Fitting a nanobody to a bacterial phosphoesterase

This site on a bacterial phosphoesterase posed a mixed chemical problem. Its strands and loops placed acidic side chains beside hydrophobic ones, so a binder had to cover nonpolar surface without stripping water from charged groups and leaving them unpartnered.

Target sequence: MKIGVISDTHGHVPEEALAALAGVEHILHAGDVGPMAVIQKLECIAPVTAVRGNTDHGIDLPETAVFERGEIKFLLHHIVDYPKPTGSAAEAIKEYQPDVVVFGHTHMPCDEDSDGLRWLNPGSAAQPRGLHPASIMLIEVGESLGTQLVVLDRELPA

Starting nanobody: QLQLVESGGGLVQPGGSLRLSCAASGFSFSLYDMAWVRQPHGKGLEYIATIGFKKGSTWYSDSVKGRFTISRDNAKNTLYLQMNSLKPEDTAMYYCARLRFDFGDFELEYKGQGTQVTVSS

Co-folded model of the target and the binder:
């Protein structure tokens, strides 16, 4: 199963991100979505599991979501304070006992192991920080678990 | 501080058996494909067995198929290699390795310091 992971869109999904997500079977959005039109646009590609971020006011999305596929439990939570989670993120990790934590907020990609968990951040698809390019992440779950950071070409954003 | 620590090597007669262990720490062991690779003195690395993440599928090179069994215990973060019917050509340094799957390719991402297996004829 091929899964797209996107975060920190802030109301804009670049065409390069849509192209990179083509053919995925599910999309995880790790928060700071912007308007629900972003989710609707992604849903043209595949079903979306999304959480709200710190800039998502008045949006009907949960703070935490769980997605399971191929014996892997994914926990989505926007602000986790990697590598030492606090607050509701720490509570969610304890409650759901995930294999993988998918987060956003920093606008910086992450693919690391800590405390028996794998921590994934796709970076920002729309608003990269520093010298980091815009990015998404692809996950493959089959007989192997694979992750790939997809750097988006720096054509002009909309 | 990712660590892979192999043990269980030694000197054994032809036809004998050994069981290698690899203690893994510092990463989410159950989420990674793992391998045993070996290096005979003065030669390159050879993949001999792989096992997929969780309770995944196994693969064996033709040189060891039917004689060696790879297994994993995810609760103990340990990889095993049961080696039966050992031959002099099995003499090598044996390494536990973590693989990275990158959408169509496996890469040896990390390996331990190894454990020596010597089969004397």
């Amino acid at each position: 199963m091929k899964i797209g992971v996107i975060s920190d869109t802030h109301g804009h999904v670049p065409e390069e991100a849509l192209a990179a997500l083509a053919g995925v079977e599910h999309i995880l959005h790790a928060g700071d979505v912007g308007p629900m039109a972003v989710i609707q646009k992604l849903e043209c590609i595949a079903p979306v599991t999304a959480v709200r971020g710190n800039t998502d006011h008045g949006i009907d999305l949960p703070e935490t979501a769980v997605f399971e596929r191929g014996e892997i439990k994914f926990l989505l939570h926007h602000i986790v304070d990697y590598p030492k989670p606090t607050g509701s993120a720490a509570e969610a990790i304890k409650e759901y006992q995930p294999d993988v934590v998918v987060f956003g907020h920093t606008h910086m990609p992450c693919d690391e192991d800590s405390d028996g968990l794998r921590w994934l951040n796709p970076g920002s698809a729309a608003q990269p920080r520093g010298l980091h390019p815009a990015s998404i992440m692809l996950i493959e779950v089959g007989e192997s678990l694979g992750t790939q950071l997809v750097v988006l070409d720096r054509e002009l954003p909309a | 501080q990712l660590q892979l620590v192999e043990s269980g090597g030694g000197l054994v007669q032809p036809g004998g058996s050994l069981r290698l262990s690899c203690a893994a720490s510092g990463f989410s062991f159950s989420l990674y494909d793992m391998a045993w690779v070996r290096q005979p003195h003065g030669k390159g690395l050879e993949y001999i067995a792989t096992i997929g993440f969780k309770k995944g599928s196994t693969w064996y090179s033709d040189s060891v198929k039917g004689r060696f069994t790879i297994s994993r215990d995810n609760a103990k973060n340990t990889l095993y290699l049961q080696m039966n019917s050992l031959k002099p050509e099995d003499t090598a340094m044996y390494y536990c390795a973590r693989l990275r799957f990158d959408f169509g390719d496996f890469e040896l991402e990390y390996k331990g310091q190894g454990t020596q297996v010597t089969v004397s004829s």

All structures and binding changes described here were computed, and none was measured. Each round edited the current lead, the best design up to that point. Target residues are identified as such, and all others belong to the nanobody. Numbering is sequential along each chain.

Round 1. The serine 57 to aspartate variant showed poorer predicted binding. Ser57 had grazed target Glu143, and the variant could not be placed reliably. Repulsion between neighbouring carboxylates was a plausible cause. The starting design remained the current lead.

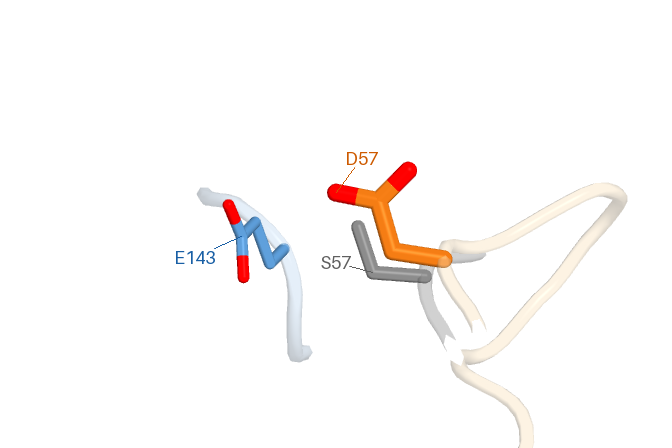
Serine 57 to aspartate beside target Glu143, with the old side chain gray, the new one orange and target residues blue. In every panel, a dashed line is a polar contact in that particular model; only those that persist from model to model count as bonds in the text.

Round 2. Lysine 54 to asparagine with phenylalanine 106 to tyrosine appeared to compromise predicted binding, and both were dropped. Lys54 had formed a salt bridge with target Asp99 and a hydrogen bond to the backbone of target Glu71, whereas Phe106 was peripheral. No dependable pose emerged, but the lost charge was the likelier culprit.

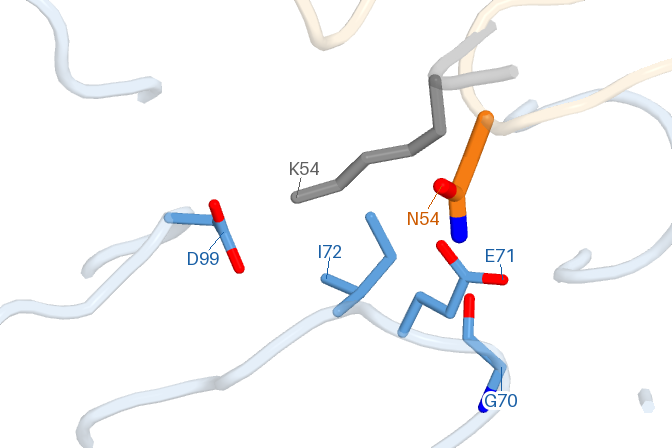
Lysine 54 to asparagine, laid onto the earlier pose, near target Glu71 and Asp99.

Round 3. With serine 30 to lysine, the predicted interaction benefited. Ser30 had lacked a steady partner, while the longer, positive lysine reached target Asp99 and formed a salt bridge. Leu31 also gained packing against target Ile72, although Lys54 lost its own salt bridge. This variant became the current lead.

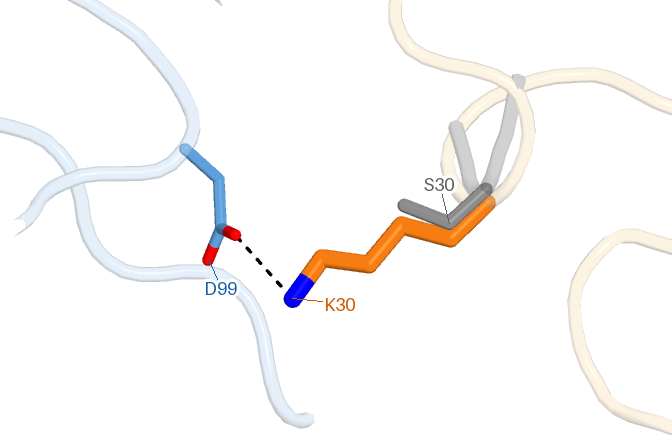
Serine 30 to lysine beside target Asp99.

Round 4. The variant combining lysine 30 to serine and leucine 31 to phenylalanine showed far poorer predicted binding, had no reliable pose and was discarded. It removed the new salt bridge and enlarged a leucine nestled among target Ile72, Asp99, Arg118 and Leu145, where a rigid ring may not have fitted.

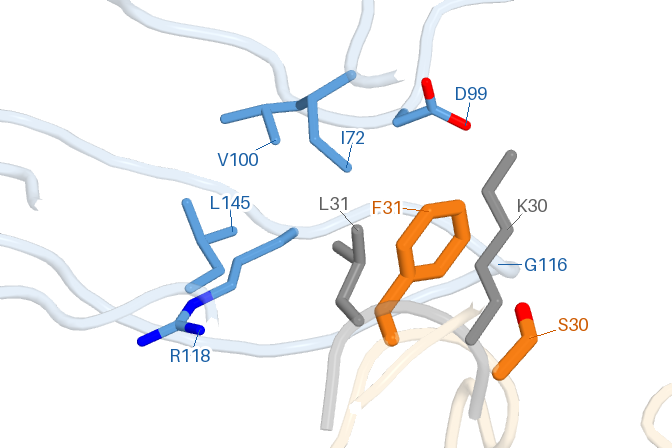
Lysine 30 to serine and leucine 31 to phenylalanine near target Ile72, Asp99, Arg118 and Leu145.

Round 5. Serine 28 to arginine appeared to boost predicted binding and was kept. Serine had hydrogen-bonded to the target backbone at Gly116 and Leu117. Arginine bonded to it at Pro98 and Gly116 and added a salt bridge with target Asp99, suggesting that this acidic loop could accommodate more positive charge.

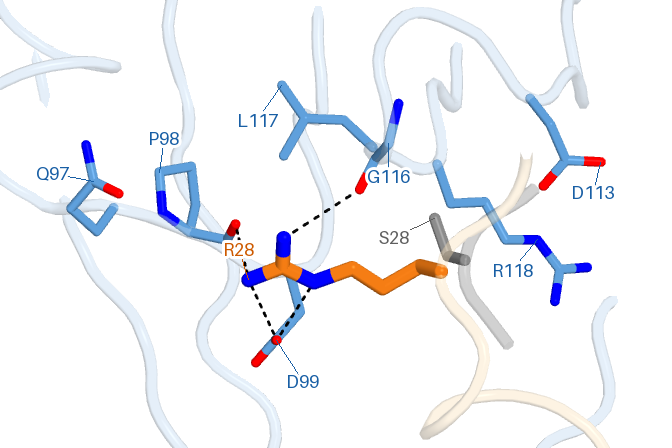
Serine 28 to arginine near target Pro98, Asp99, Gly116 and Leu117.

Round 6. With arginine 28 to serine and glycine 56 to arginine, the modelled interaction suffered, so the current lead stood. Ser28 recovered its original hydrogen bonds but could not replace the salt bridge, and Arg56 found no steady partner. Net charge was unchanged, so the placement of the charge probably mattered.

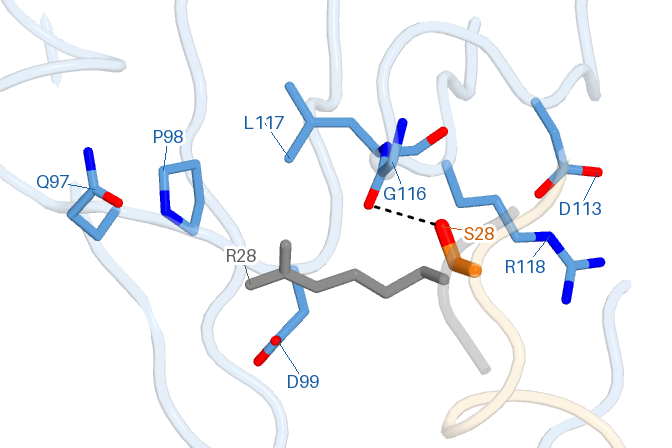
Arginine 28 to serine near target Asp99, Asp113 and Gly116.

Round 7. The serine 57 to arginine variant showed essentially unchanged predicted binding and was not adopted. Serine already hydrogen-bonded to target Glu143. Arginine formed a salt bridge there and a hydrogen bond to target Ser144, but the cost of ordering and dehydrating it may have cancelled those gains.

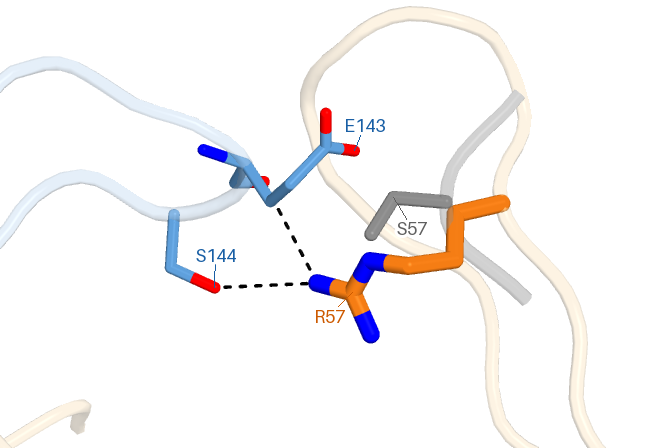
Serine 57 to arginine beside target Glu143 and Ser144.

Round 8. Phenylalanine 103 to valine with phenylalanine 106 to glutamine appeared to weaken computed binding, and neither was kept. Phe103 had spanned the target strands from Leu138 to Glu140 and Gly146 to Gln148, whereas valine reached only target Gln148. Position 106 stayed marginal, pointing to lost packing at 103.

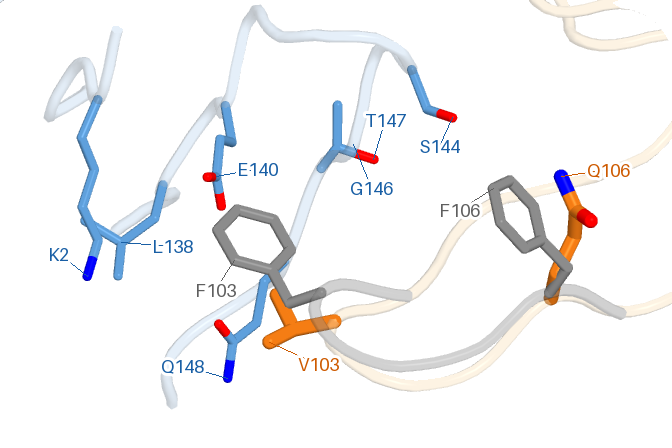
Phenylalanine 103 to valine and phenylalanine 106 to glutamine near target Leu138, Ser144 and Gln148.

Round 9. With aspartate 105 to glutamate, the predicted interaction was largely unaffected. Neither acid made steady contact with the target, so the extra length apparently had nothing to reach. Asp105 stayed.

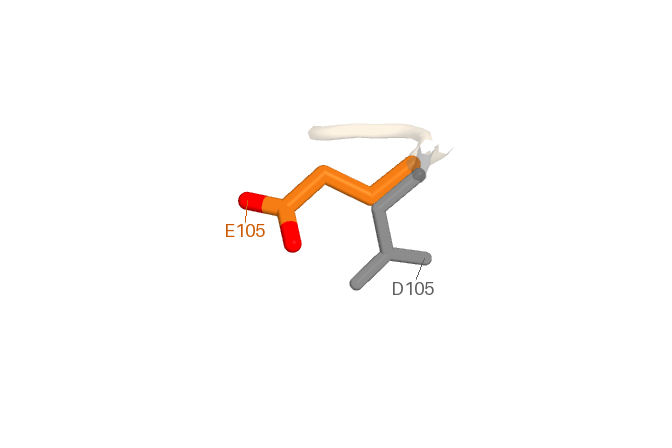
Aspartate 105 to glutamate, with no target residue close enough to draw.

Round 10. The variant combining tyrosine 32 to lysine and aspartate 33 to isoleucine showed much poorer predicted binding and was discarded. Tyr32 had hydrogen-bonded to target Asp113 and rested against target Arg118, while Asp33 had bonded to target Ser144. Either loss could have mattered, and the variant's pose was too uncertain to interpret.

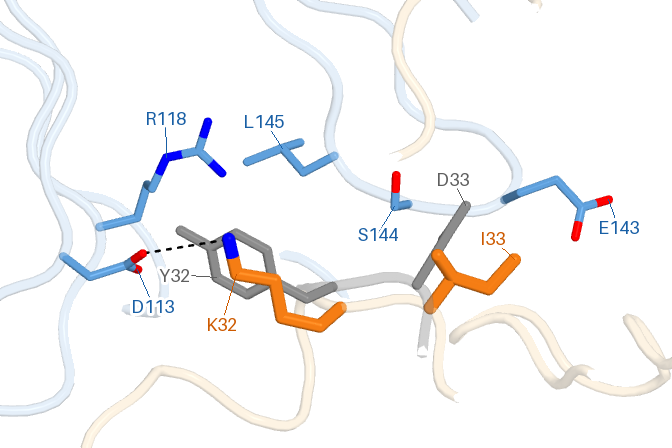
Tyrosine 32 to lysine and aspartate 33 to isoleucine near target Asp113, Arg118 and Ser144.

Round 11. Together, glycine 52 to threonine, phenylalanine 53 to tyrosine, serine 57 to arginine and phenylalanine 101 to tyrosine appeared to boost predicted binding. Thr52 hydrogen-bonded to target Glu143, which glycine had only brushed, while Arg57 merely packed there. Tyr53 kept most of its ring contacts and bonded to the backbone of target Gly142. Tyr101 extended its packing from target Ser144 to target Leu145 and Gly146. All were carried forward, though none could be credited alone.

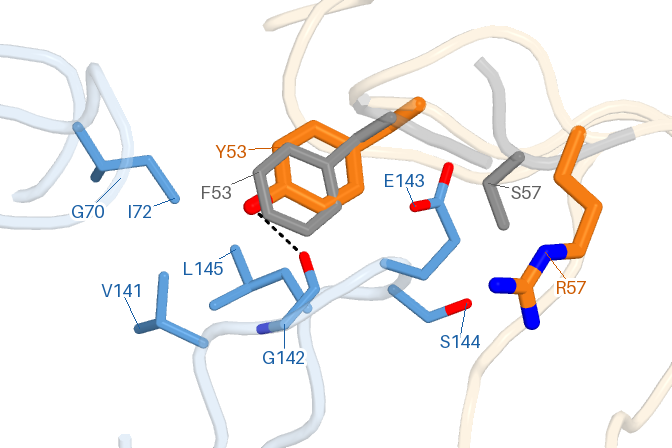
Phenylalanine 53 to tyrosine and serine 57 to arginine near target Ile72, Gly142 and Glu143.

Round 12. With arginine 28 to aspartate, arginine 57 to glycine, arginine 98 to serine and phenylalanine 103 to leucine, the predicted interaction suffered severely. Arg28 and Arg98 had paired with target Asp99 and Asp113, respectively. No trustworthy pose remained, but lost salt bridges, acid facing acid and the missing ring could all have contributed. The current lead stood.

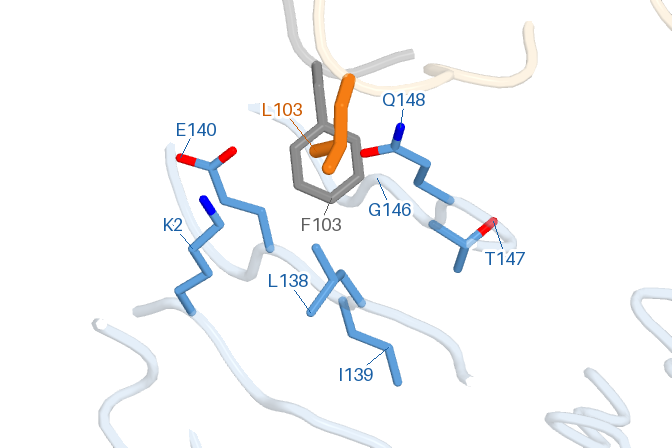
Phenylalanine 103 to leucine near target Leu138, Glu140 and Gln148.

Round 13. The variant combining lysine 54 to arginine and aspartate 102 to asparagine showed better predicted binding and became the current lead. Lys54 had by then packed only against target Glu143. Arginine kept that contact, reached target Gly70 and formed a salt bridge with target Glu71. Position 102 hardly met the target either way, though removing its negative charge may also have helped.

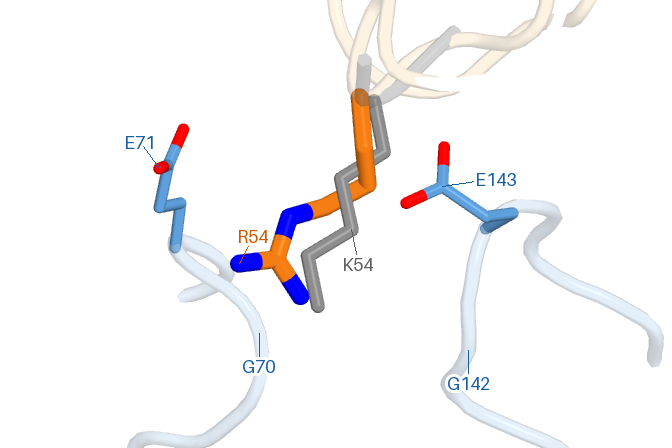
Lysine 54 to arginine near target Gly70, Glu71 and Glu143.

Round 14. Lysine 55 to asparagine appeared neutral in the predictions and was not kept. Lysine had skimmed target Glu143, and asparagine skimmed target Glu71. Neighbouring binder residues gained and lost bonds to target Glu143, perhaps in an even trade.

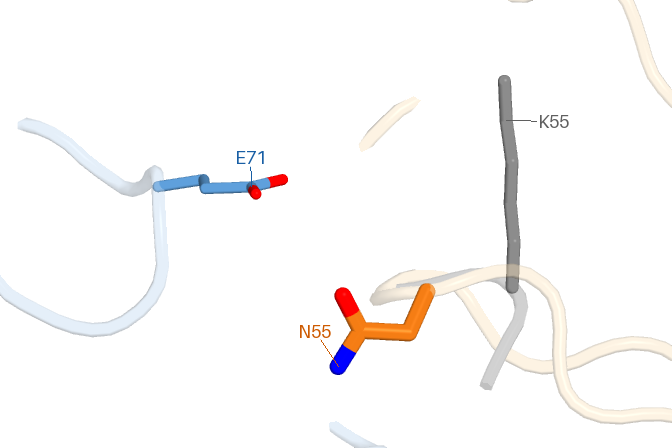
Lysine 55 to asparagine beside target Glu71.

Round 15. With aspartate 33 to isoleucine and tyrosine 53 to arginine, the modelled interaction suffered greatly, and both were rejected. Ile33 lost the hydrogen bond to target Ser144 and set a nonpolar group against target Glu143. Arg53 retained the bonds to the target backbone but lost packing against target Leu145. Ile33 had also featured in round 10, making it a suspect, although it was never tested alone.

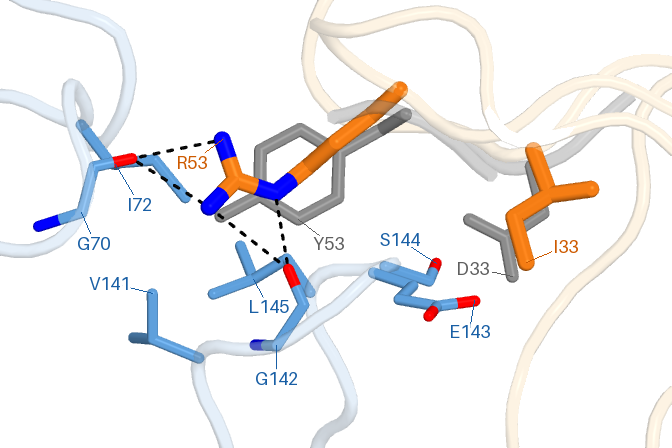
Aspartate 33 to isoleucine and tyrosine 53 to arginine near target Glu143, Ser144 and Leu145.

Round 16. The phenylalanine 103 to tyrosine variant showed poorer predicted binding. Of the ring's broad footprint, only the contact with target Glu140 survived. The added hydroxyl may have prevented it from settling across the strands. Phe103 stayed.

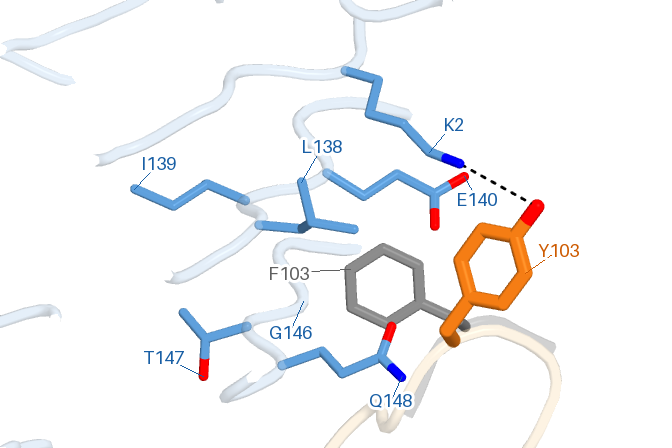
Phenylalanine 103 to tyrosine near target Leu138, Glu140 and Gln148.

Round 17. Phenylalanine 106 to arginine appeared neutral for predicted binding and was not adopted. A glancing contact with target Ser144 became a hydrogen bond, which perhaps offered little over bonding to water at the interface's edge.

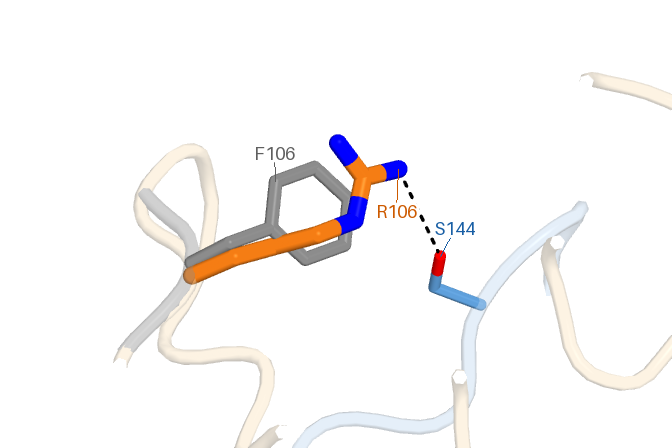
Phenylalanine 106 to arginine beside target Ser144.

The best design came from round 13 and carried Arg28, Lys30, Thr52, Tyr53, Arg54, Arg57, Tyr101 and Asn102. It was predicted to bind far better than the start, with moderate confidence in its modelled interface.

Final nanobody: QLQLVESGGGLVQPGGSLRLSCAASGFRFKLYDMAWVRQPHGKGLEYIATITYRKGRTWYSDSVKGRFTISRDNAKNTLYLQMNSLKPEDTAMYYCARLRYNFGDFELEYKGQGTQVTVSS

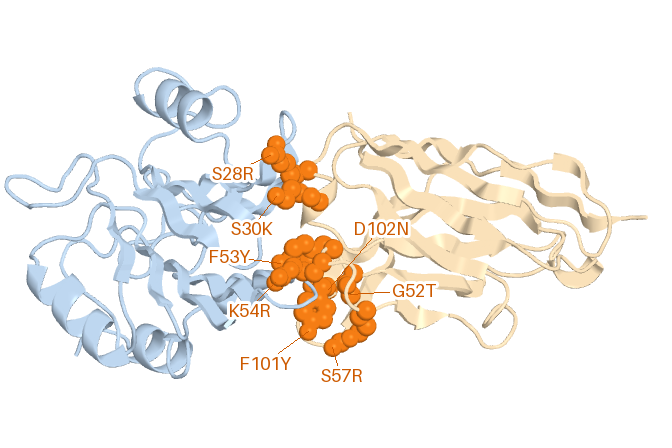
The final complex, with the target pale blue, the binder pale orange and side chains that differ from the start as orange spheres.

The predictions favored positive side chains placed within reach of particular acids: Arg28 and Lys30 at target Asp99, and Arg54 at target Glu71, alongside the original Arg98 at target Asp113 and Arg100 at target Asp111. For packing, they favored leucine at 31, aromatic rings at 53 and 101, and phenylalanine at 103. Tyr32, Asp33 and Thr52 supplied hydrogen bonds to target Asp113, Ser144 and Glu143, respectively. Designs fared worse with an acid at 28 or 57, a bulky ring at 31, isoleucine at 33, or a smaller or hydroxyl-bearing residue at 103, although much of that evidence came from combined edits. Single edits at the peripheral positions 55, 105 and 106 made little predicted difference.